Target, a DUF5615 domain-containing protein from Halobacteria (possibly one domain of it): MEYRILVDENTSPRVAESLRGKGYAAEHVHDVLEEGVDDETIAATAREQGYTVLTHDSDFLDPEKRGSIPVVYYGDDTMDTYEIADRVDELITWIPDPRDLPPVTNLSEWK

Starting design, a 65-residue helical minibinder: SSPYVRELIEKIFALRARYRRVRAAGEDEEEAFRLFREIMGLLRQLKAAMTGREFEAFLRRLGAA

Modelled complex:
């Protein structure tokens, strides 16, 4: 099974572009949903379409908000587009099947 | 491959099967994290017991299974 990555609205669309440049299926929320949709709609879309959500929004750490979707989170405001994409690439290299992601993955643990 | 490496591989697949059931149920995230950490620990031990090329080949096999 291959990863499908949904980059949330608080993360630059260039992260999705960089991930696609590495060969991954990645979309930014503004390319697949209307602007201003809430986190509940993002979570429902991810569940329905089989996305892994890449987010800077700590609200997605709440199990009630994310439900069953796998979340990849980063809290470090100083990471640029390339660093975020590189750490996601490393994560996927070690966990090649998206079904094996834990409910929350913190990119600070990946280099 | 050594008996040690074969044992590690067997444990990794067995734990992944259990982990997948717990993760899919979505009811016990603490157990899912515990199992995930155990699997990562075994992967680190496996990496130390083989060449980098062998480990990369194993990760591809793990993802294909």
């Amino acid at each position: 099974m291959e990863y499908r990555i949904l980059v949330d609205e608080n993360t630059s669309p260039r992260v999705a572009e960089s991930l696609r440049g590495k060969g991954y299926a990645a979309e930014h929320v503004h390319d697949v949903l209307e602007e201003g949709v809430d986190d509940e709609t993002i979570a429902a879309t991810a569940r329905e379409q089989g996305y892994t959500v890449l987010t800077h929004d700590s609200d997605f750490l709440d199990p009630e908000k994310r439900g069953s979707i796998p979340v990849v989170y980063y809290g470090d405001d100083t990471m640029d587009t390339y660093e975020i994409a590189d750490r996601v690439d490393e994560l996927i290299t070690w966990i090649p099947d998206p079904r094996d992601l834990p409910p929350v993955t913190n990119l600070s643990e990946w280099k | 491959s050594s008996p040690y490496v074969r044992e590690l591989i067997e444990k990794i697949f067995a734990l992944r099967a259990r982990y997948r059931r717990v993760r899919a149920a979505g009811e016990d995230e603490e157990e899912a994290f515990r199992l995930f950490r155990e699997i990562m620990g075994l992967l680190r031990q496996l990496k130390a017991a083989m060449t980098g090329r062998e480990f990369e080949a194993f990760l591809r096999r793990l993802g294909a299974a």

The site lay mainly along target residues T93 to V104. In the binder's first helix, R16 and R20 formed salt bridges with target D100, R20 also reached target D97, and Y19 and R23 hydrogen-bonded to the nearby target backbone. In the second helix, E29 paired with target R66, while F33 and F36 covered a nonpolar patch of target I95, P102, P103 and V104. Binder L43 and K47, with F55 and L59 from the third helix, gathered around target W94 and T93.

All structures and binding effects described here came from computational prediction, and none was measured in a lab. Each trial was built on, and compared with, the best design so far, called the baseline.

## Trial 1: L15V

L15V was predicted to strengthen binding and became the baseline. This position in the binder's first helix had no steady contact with the target as either leucine or valine. The smaller, branched side chain may have altered the binder's own packing, but the contacts did not explain the gain.

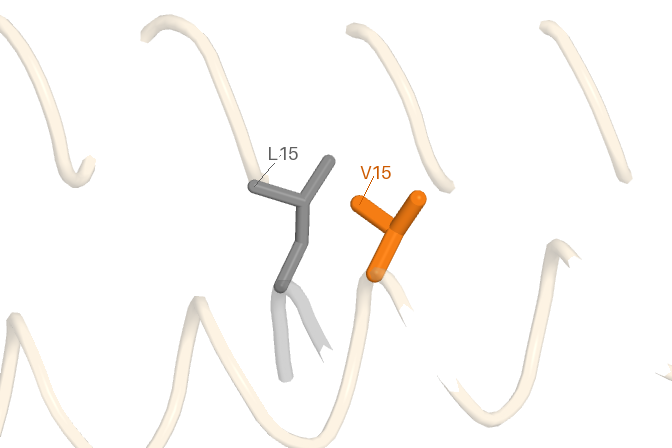
Binder L15V, old side chain gray and new one orange, with no target residue (blue in other close-ups) near enough to draw. Throughout, dashed lines are the polar contacts of just the one model drawn; only those that persist from model to model count as bonds in the text.

## Trial 2: L59H

With L59H, predicted binding was far weaker, so leucine stayed. Binder L59, on the third helix, had rested against target T93 and W94, whereas the histidine variant could not be placed reliably on the target. A polar, rigid ring was probably a poor substitute for an aliphatic side chain beside the tryptophan.

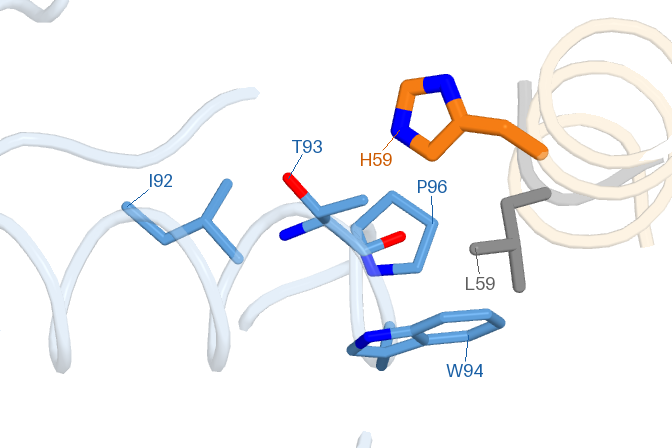
Binder L59H with target I92, T93, W94 and P96.

## Trial 3: Y19N + L59Y

Y19N + L59Y was predicted to weaken binding greatly and was dropped. Binder Y19 had lain against target D100 and hydrogen-bonded to its backbone, but the shorter asparagine hardly reached it. Binder Y59 retained contact with target T93 and W94, added hydrogen bonds to their backbones and touched target P96.

Elsewhere, binder R23 and E29 gained contact with target P103, E29 paired with target R66, and binder R44 left target W94. The new contacts evidently did not outweigh the costs, although neither change could be blamed separately.

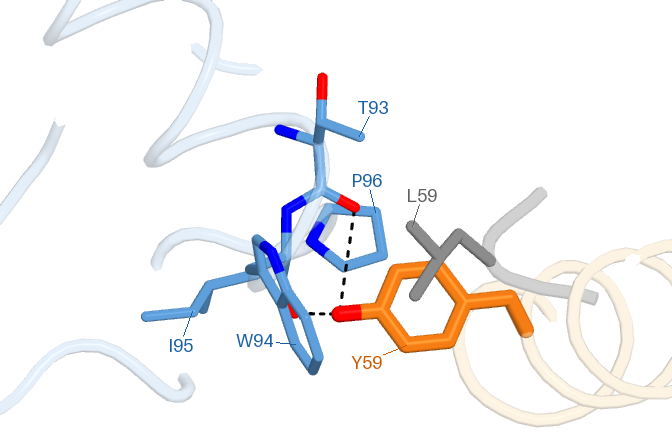
Binder L59Y beside target T93, W94, I95 and P96.

## Trial 4: F36R

Predicted binding was much weaker with F36R, and the baseline stood. Binder F36, in the middle of the second helix, had sat on target I95 and P102. With arginine there, no dependable bound arrangement emerged. These hydrocarbon side chains offer nothing to compensate for a buried charge, which probably added to the cost of losing the ring.

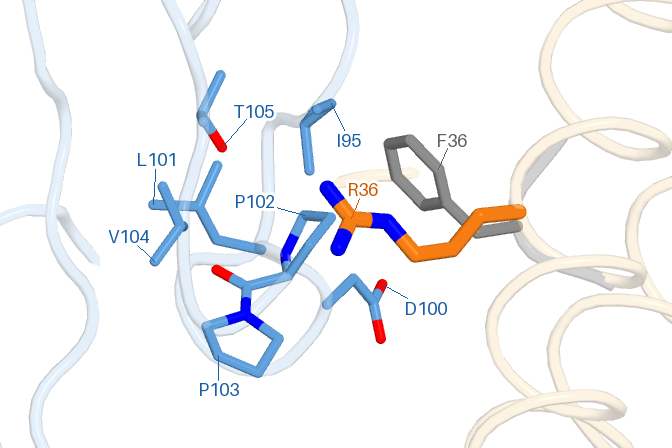
Binder F36R laid onto the earlier pose, near target I95 and D100 through T105.

## Trial 5: R16N + L59S

Together, R16N + L59S sharply weakened predicted binding, and neither was kept. Binder R16 had formed a salt bridge with target D100, and binder L59 had covered target T93 and W94. Asparagine lacks the charge and serine lacks the nonpolar bulk, so separate parts of the interface may have suffered at once. The variant's placement was too uncertain to tell.

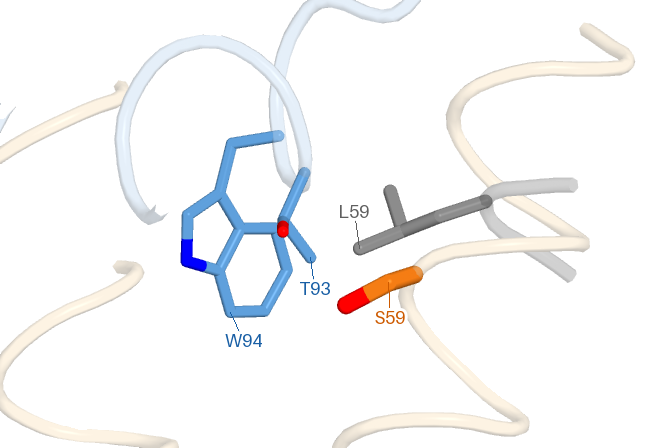
Binder L59S next to target T93 and W94.

## Trial 6: R16H

R16H gave stronger predicted binding and joined L15V in the baseline. Binder residue 16 gave up its salt bridge with target D100 and, as the binder shifted, settled against target W94.

In the new pose, binder R23 hydrogen-bonded to the backbone of target R99, and binder F36 reached target W94 and T105. Binder R20 lost its pairing with target D97, while binder M40 and R44 left target I95 and W94, respectively. The gain may have come from the whole rearrangement as much as from the histidine's own contact.

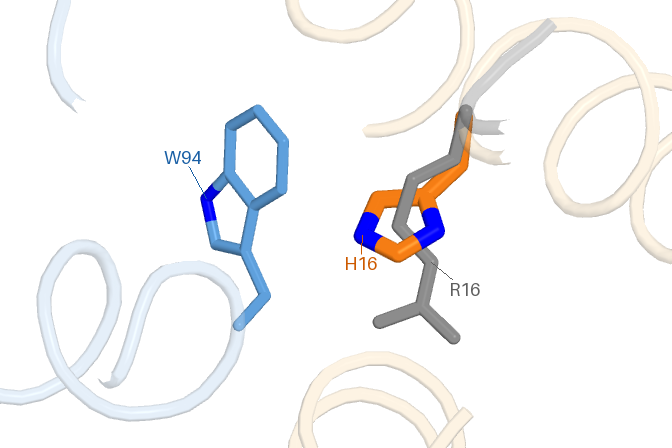
Binder R16H and target W94, with the old binder laid onto the new pose.

## Trial 7: Y19I + F36K

Predicted binding became far weaker with Y19I + F36K, which was discarded. Binder Y19 had hydrogen-bonded to the backbone of target D100, and binder F36 had touched target W94, I95, P102 and T105. The variant had no convincing position on the target. Lysine plausibly posed the same problem as arginine at position 36, though isoleucine also removed the tyrosine hydroxyl and may have contributed.

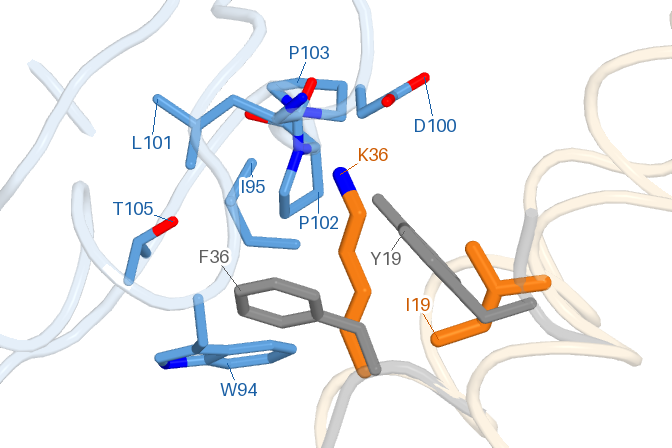
Binder Y19I + F36K laid onto the earlier pose, with target residues including W94, I95, D100 and P102.

## Trial 8: H16R + Y19L

H16R + Y19L was predicted to strengthen binding and was carried forward. The pose shifted again: binder R16 recovered its salt bridge with target D100, and binder L19 leaned on that aspartate in place of tyrosine's backbone hydrogen bond. Binder R20 regained target D97 and came against target R99 despite their like charges. Binder R23 lost its bond to the target R99 backbone, and binder F36 left target W94 and T105.

With arginine restored, this design differed from the trial 1 design only by Y19L. That pointed to leucine as the useful change and suggested that the tyrosine's hydrogen bond was dispensable.

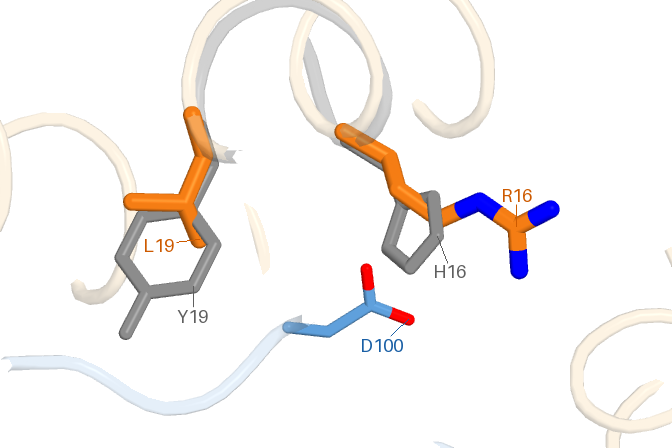
Binder H16R + Y19L at target D100, with the old binder laid onto the new pose.

## Trial 9: F33W

F33W weakened predicted binding, so phenylalanine remained. On the second helix, binder F33 had spanned target P102, P103 and V104, but tryptophan held only P102. Binder F36 picked up target W110 without making up the difference. The larger ring apparently could not lie as well along this stretch.

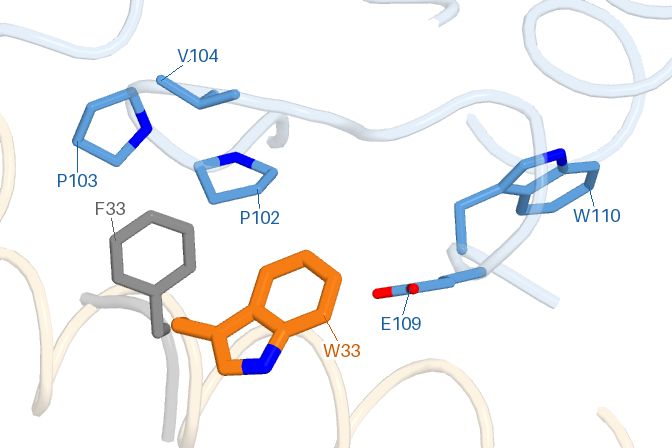
Binder F33W with target P102, P103, V104, E109 and W110.

## Trial 10: R23Y + L59K

For R23Y + L59K, predicted binding was much weaker, and the baseline was unchanged. Binder R23 had hydrogen-bonded to the backbone of target L101 and lain along P102 and P103, while binder L59 had contacted target T93 and W94. No reliable complex was obtained. A charge at the nonpolar position 59 was a plausible cause, but this trial alone could not separate the changes.

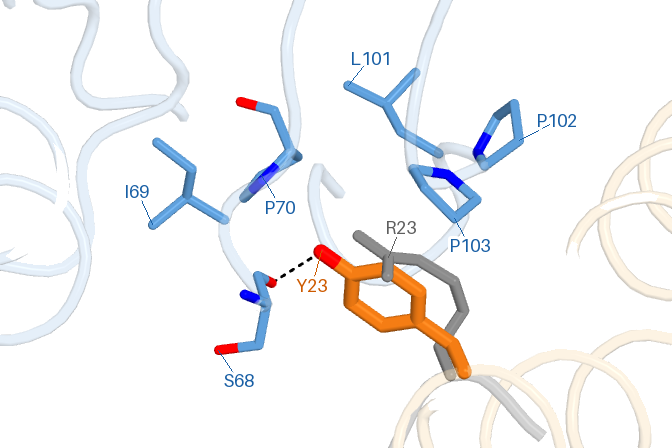
Binder R23Y near target S68 through P70 and L101 through P103.

## Trial 11: R44I

R44I left predicted binding about the same and was not adopted. Both side chains touched target W94 from the binder's second helix, suggesting that this contact relied on nonpolar surface more than on charge. Binder M40 lost contact with target K111 at no evident cost.

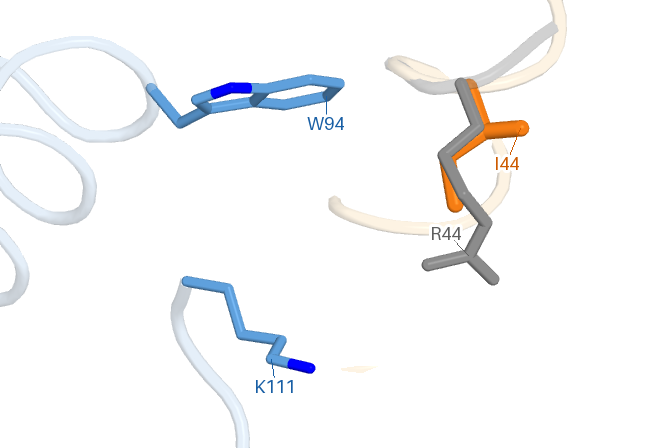
Binder R44I beside target W94 and K111.

## Trial 12: R23Y

Predicted binding was essentially unchanged by R23Y alone, and the baseline kept arginine. Binder Y23 preserved the hydrogen bond to the target L101 backbone and the contact with P103, though not with P102. Binder M40 again left target K111. Tyrosine seemed to offer enough reach and a suitable hydrogen-bonding group, which made L59K the likely source of the loss in trial 10.

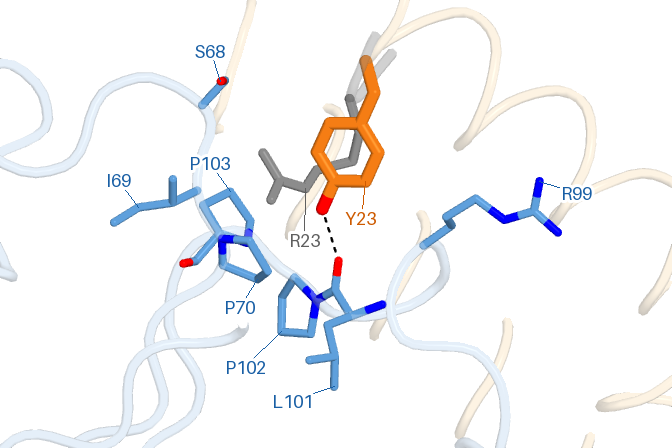
Binder R23Y with target residues including R99, L101, P102 and P103.

## Trial 13: F33L

F33L was predicted to weaken binding severely and was rejected. Like tryptophan, leucine at binder position 33 kept target P102 but lost P103 and V104. A new salt bridge between binder R37 and target E109 did not rescue it, and binder M40 lost target K111. Since both a larger and a smaller hydrophobic residue fared worse, phenylalanine's shape probably mattered.

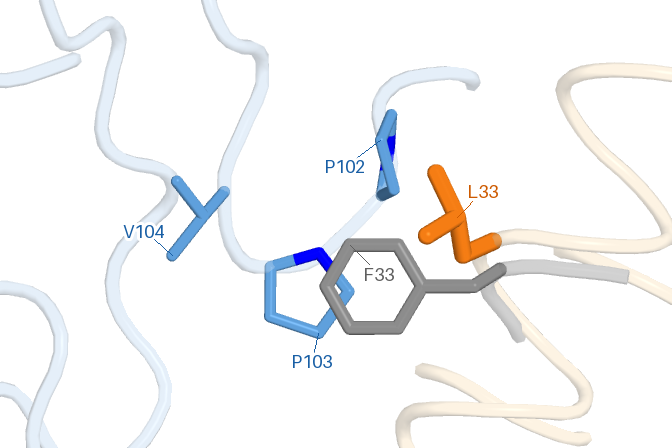
Binder F33L with target P102, P103 and V104.

## Trial 14: E29P + G63A

E29P + G63A made predicted binding far weaker, so both were dropped. Binder E29 had paired with target R66 and touched target P63 and P103, whereas proline only grazed P103. On the third helix, binder G63 had skimmed target M1, P96 and D97, and alanine made firmer contact with P96. Binder L59 lost target W94, and binder M40 lost target K111.

The missing salt bridge, proline's constraint on the second helix or crowding by the new methyl group could each have contributed.

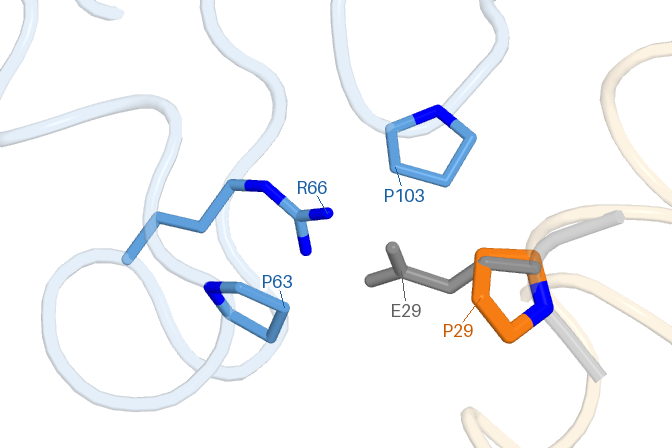
Binder E29P near target P63, R66 and P103.

## Trial 15: R20E

With R20E, predicted binding was greatly weakened, and arginine stayed. Binder R20 had bridged target D97 and D100, and reversing its charge left the binding mode unresolved. Although glutamate removed the like-charge pairing with target R99, repulsion from the aspartates probably mattered much more.

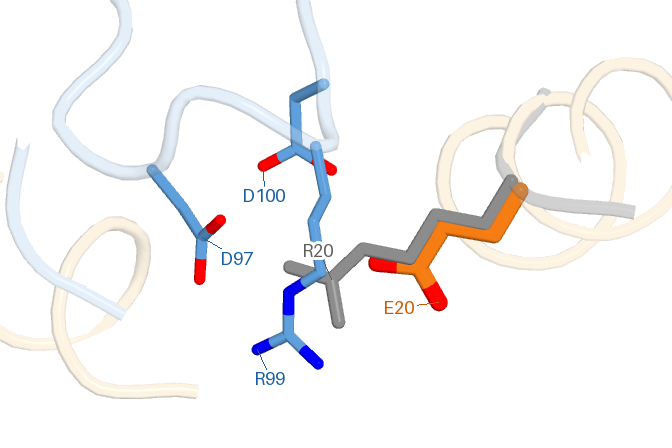
Binder R20E laid onto the earlier pose, with target D97, R99 and D100.

## Trial 16: R23E + F55Q

R23E + F55Q was predicted to weaken binding by a large margin and was not kept. Binder R23 had engaged the target L101 backbone and the following prolines, while binder F55 had rested on target W94. The variant found no trustworthy placement. Glutamate's charged side chain cannot donate a hydrogen bond as arginine or tyrosine can, and glutamine lacks an aromatic face, so either change or both could have been responsible.

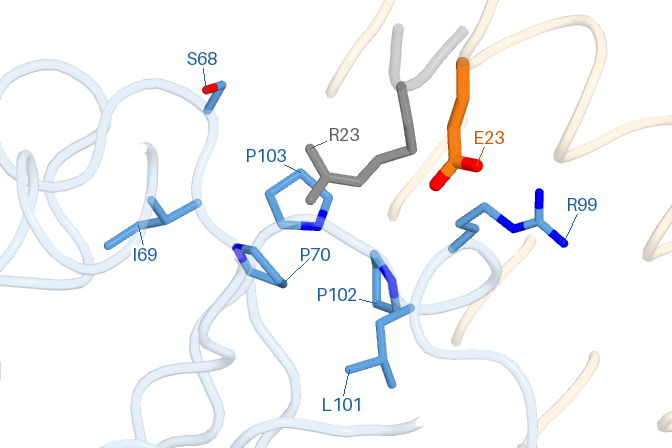
Binder R23E with target residues including R99, L101, P102 and P103.

## Trial 17: F36T

Predicted binding was weaker with F36T, and the baseline held. Threonine at binder position 36 still touched target P102 but no longer reached I95. Binder R23 also lost target P102, and binder M40 lost target K111. The penalty was milder than for arginine, consistent with an underfilled nonpolar patch costing less than a charge placed against it.

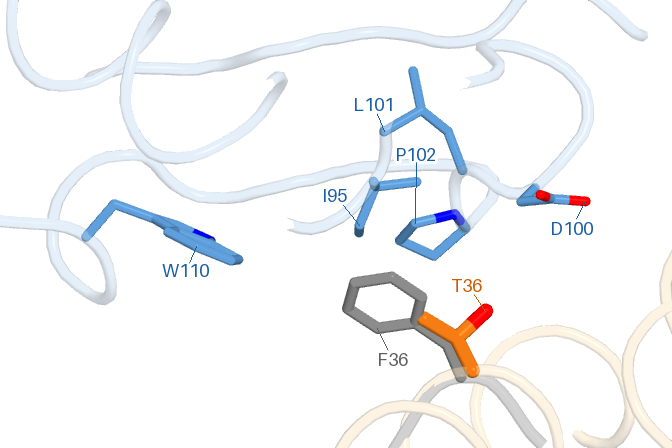
Binder F36T among target I95, D100, L101, P102 and W110.

## The final design and what the target favors

The best design came from trial 8. It differed from the start by L15V + Y19L, and its predicted binding was far stronger, with a confidently modelled interface.

Final sequence: SSPYVRELIEKIFAVRARLRRVRAAGEDEEEAFRLFREIMGLLRQLKAAMTGREFEAFLRRLGAA

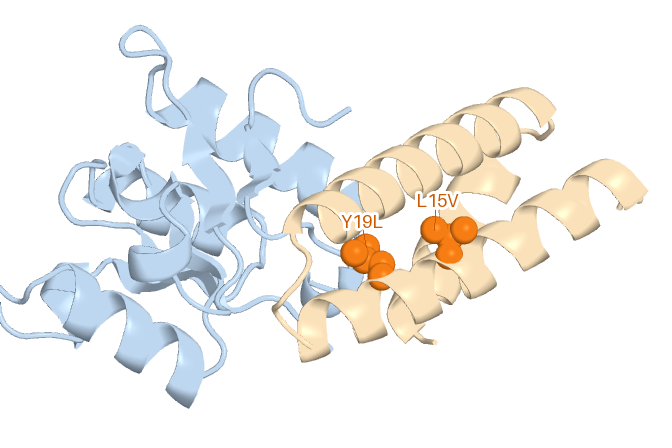
The final complex, target pale blue and binder pale orange, with side chains that differ from the start as orange spheres.

The predictions favored phenylalanine at binder positions 33 and 36, covering target I95 and P102 through V104. Around target W94, they favored leucine at binder position 59, supported in the final model by binder M40, L43, R44, K47 and F55. Position 44 accepted isoleucine about as well as arginine.

Facing target D97 and D100, the preferred binder combination was R16, L19 and R20. Position 16 had some latitude, since histidine did better than arginine while Y19 was present. Binder position 23 suited a long hydrogen-bond donor, arginine or tyrosine, reaching the target L101 backbone. Binder E29 opposite target R66 appeared worth retaining, although it was never changed alone, and binder V15 helped without a steady target contact.

The predictions argued against a negative charge at binder position 20, a charged or small residue at 36, a larger or smaller replacement for F33, and polar or charged residues at 59.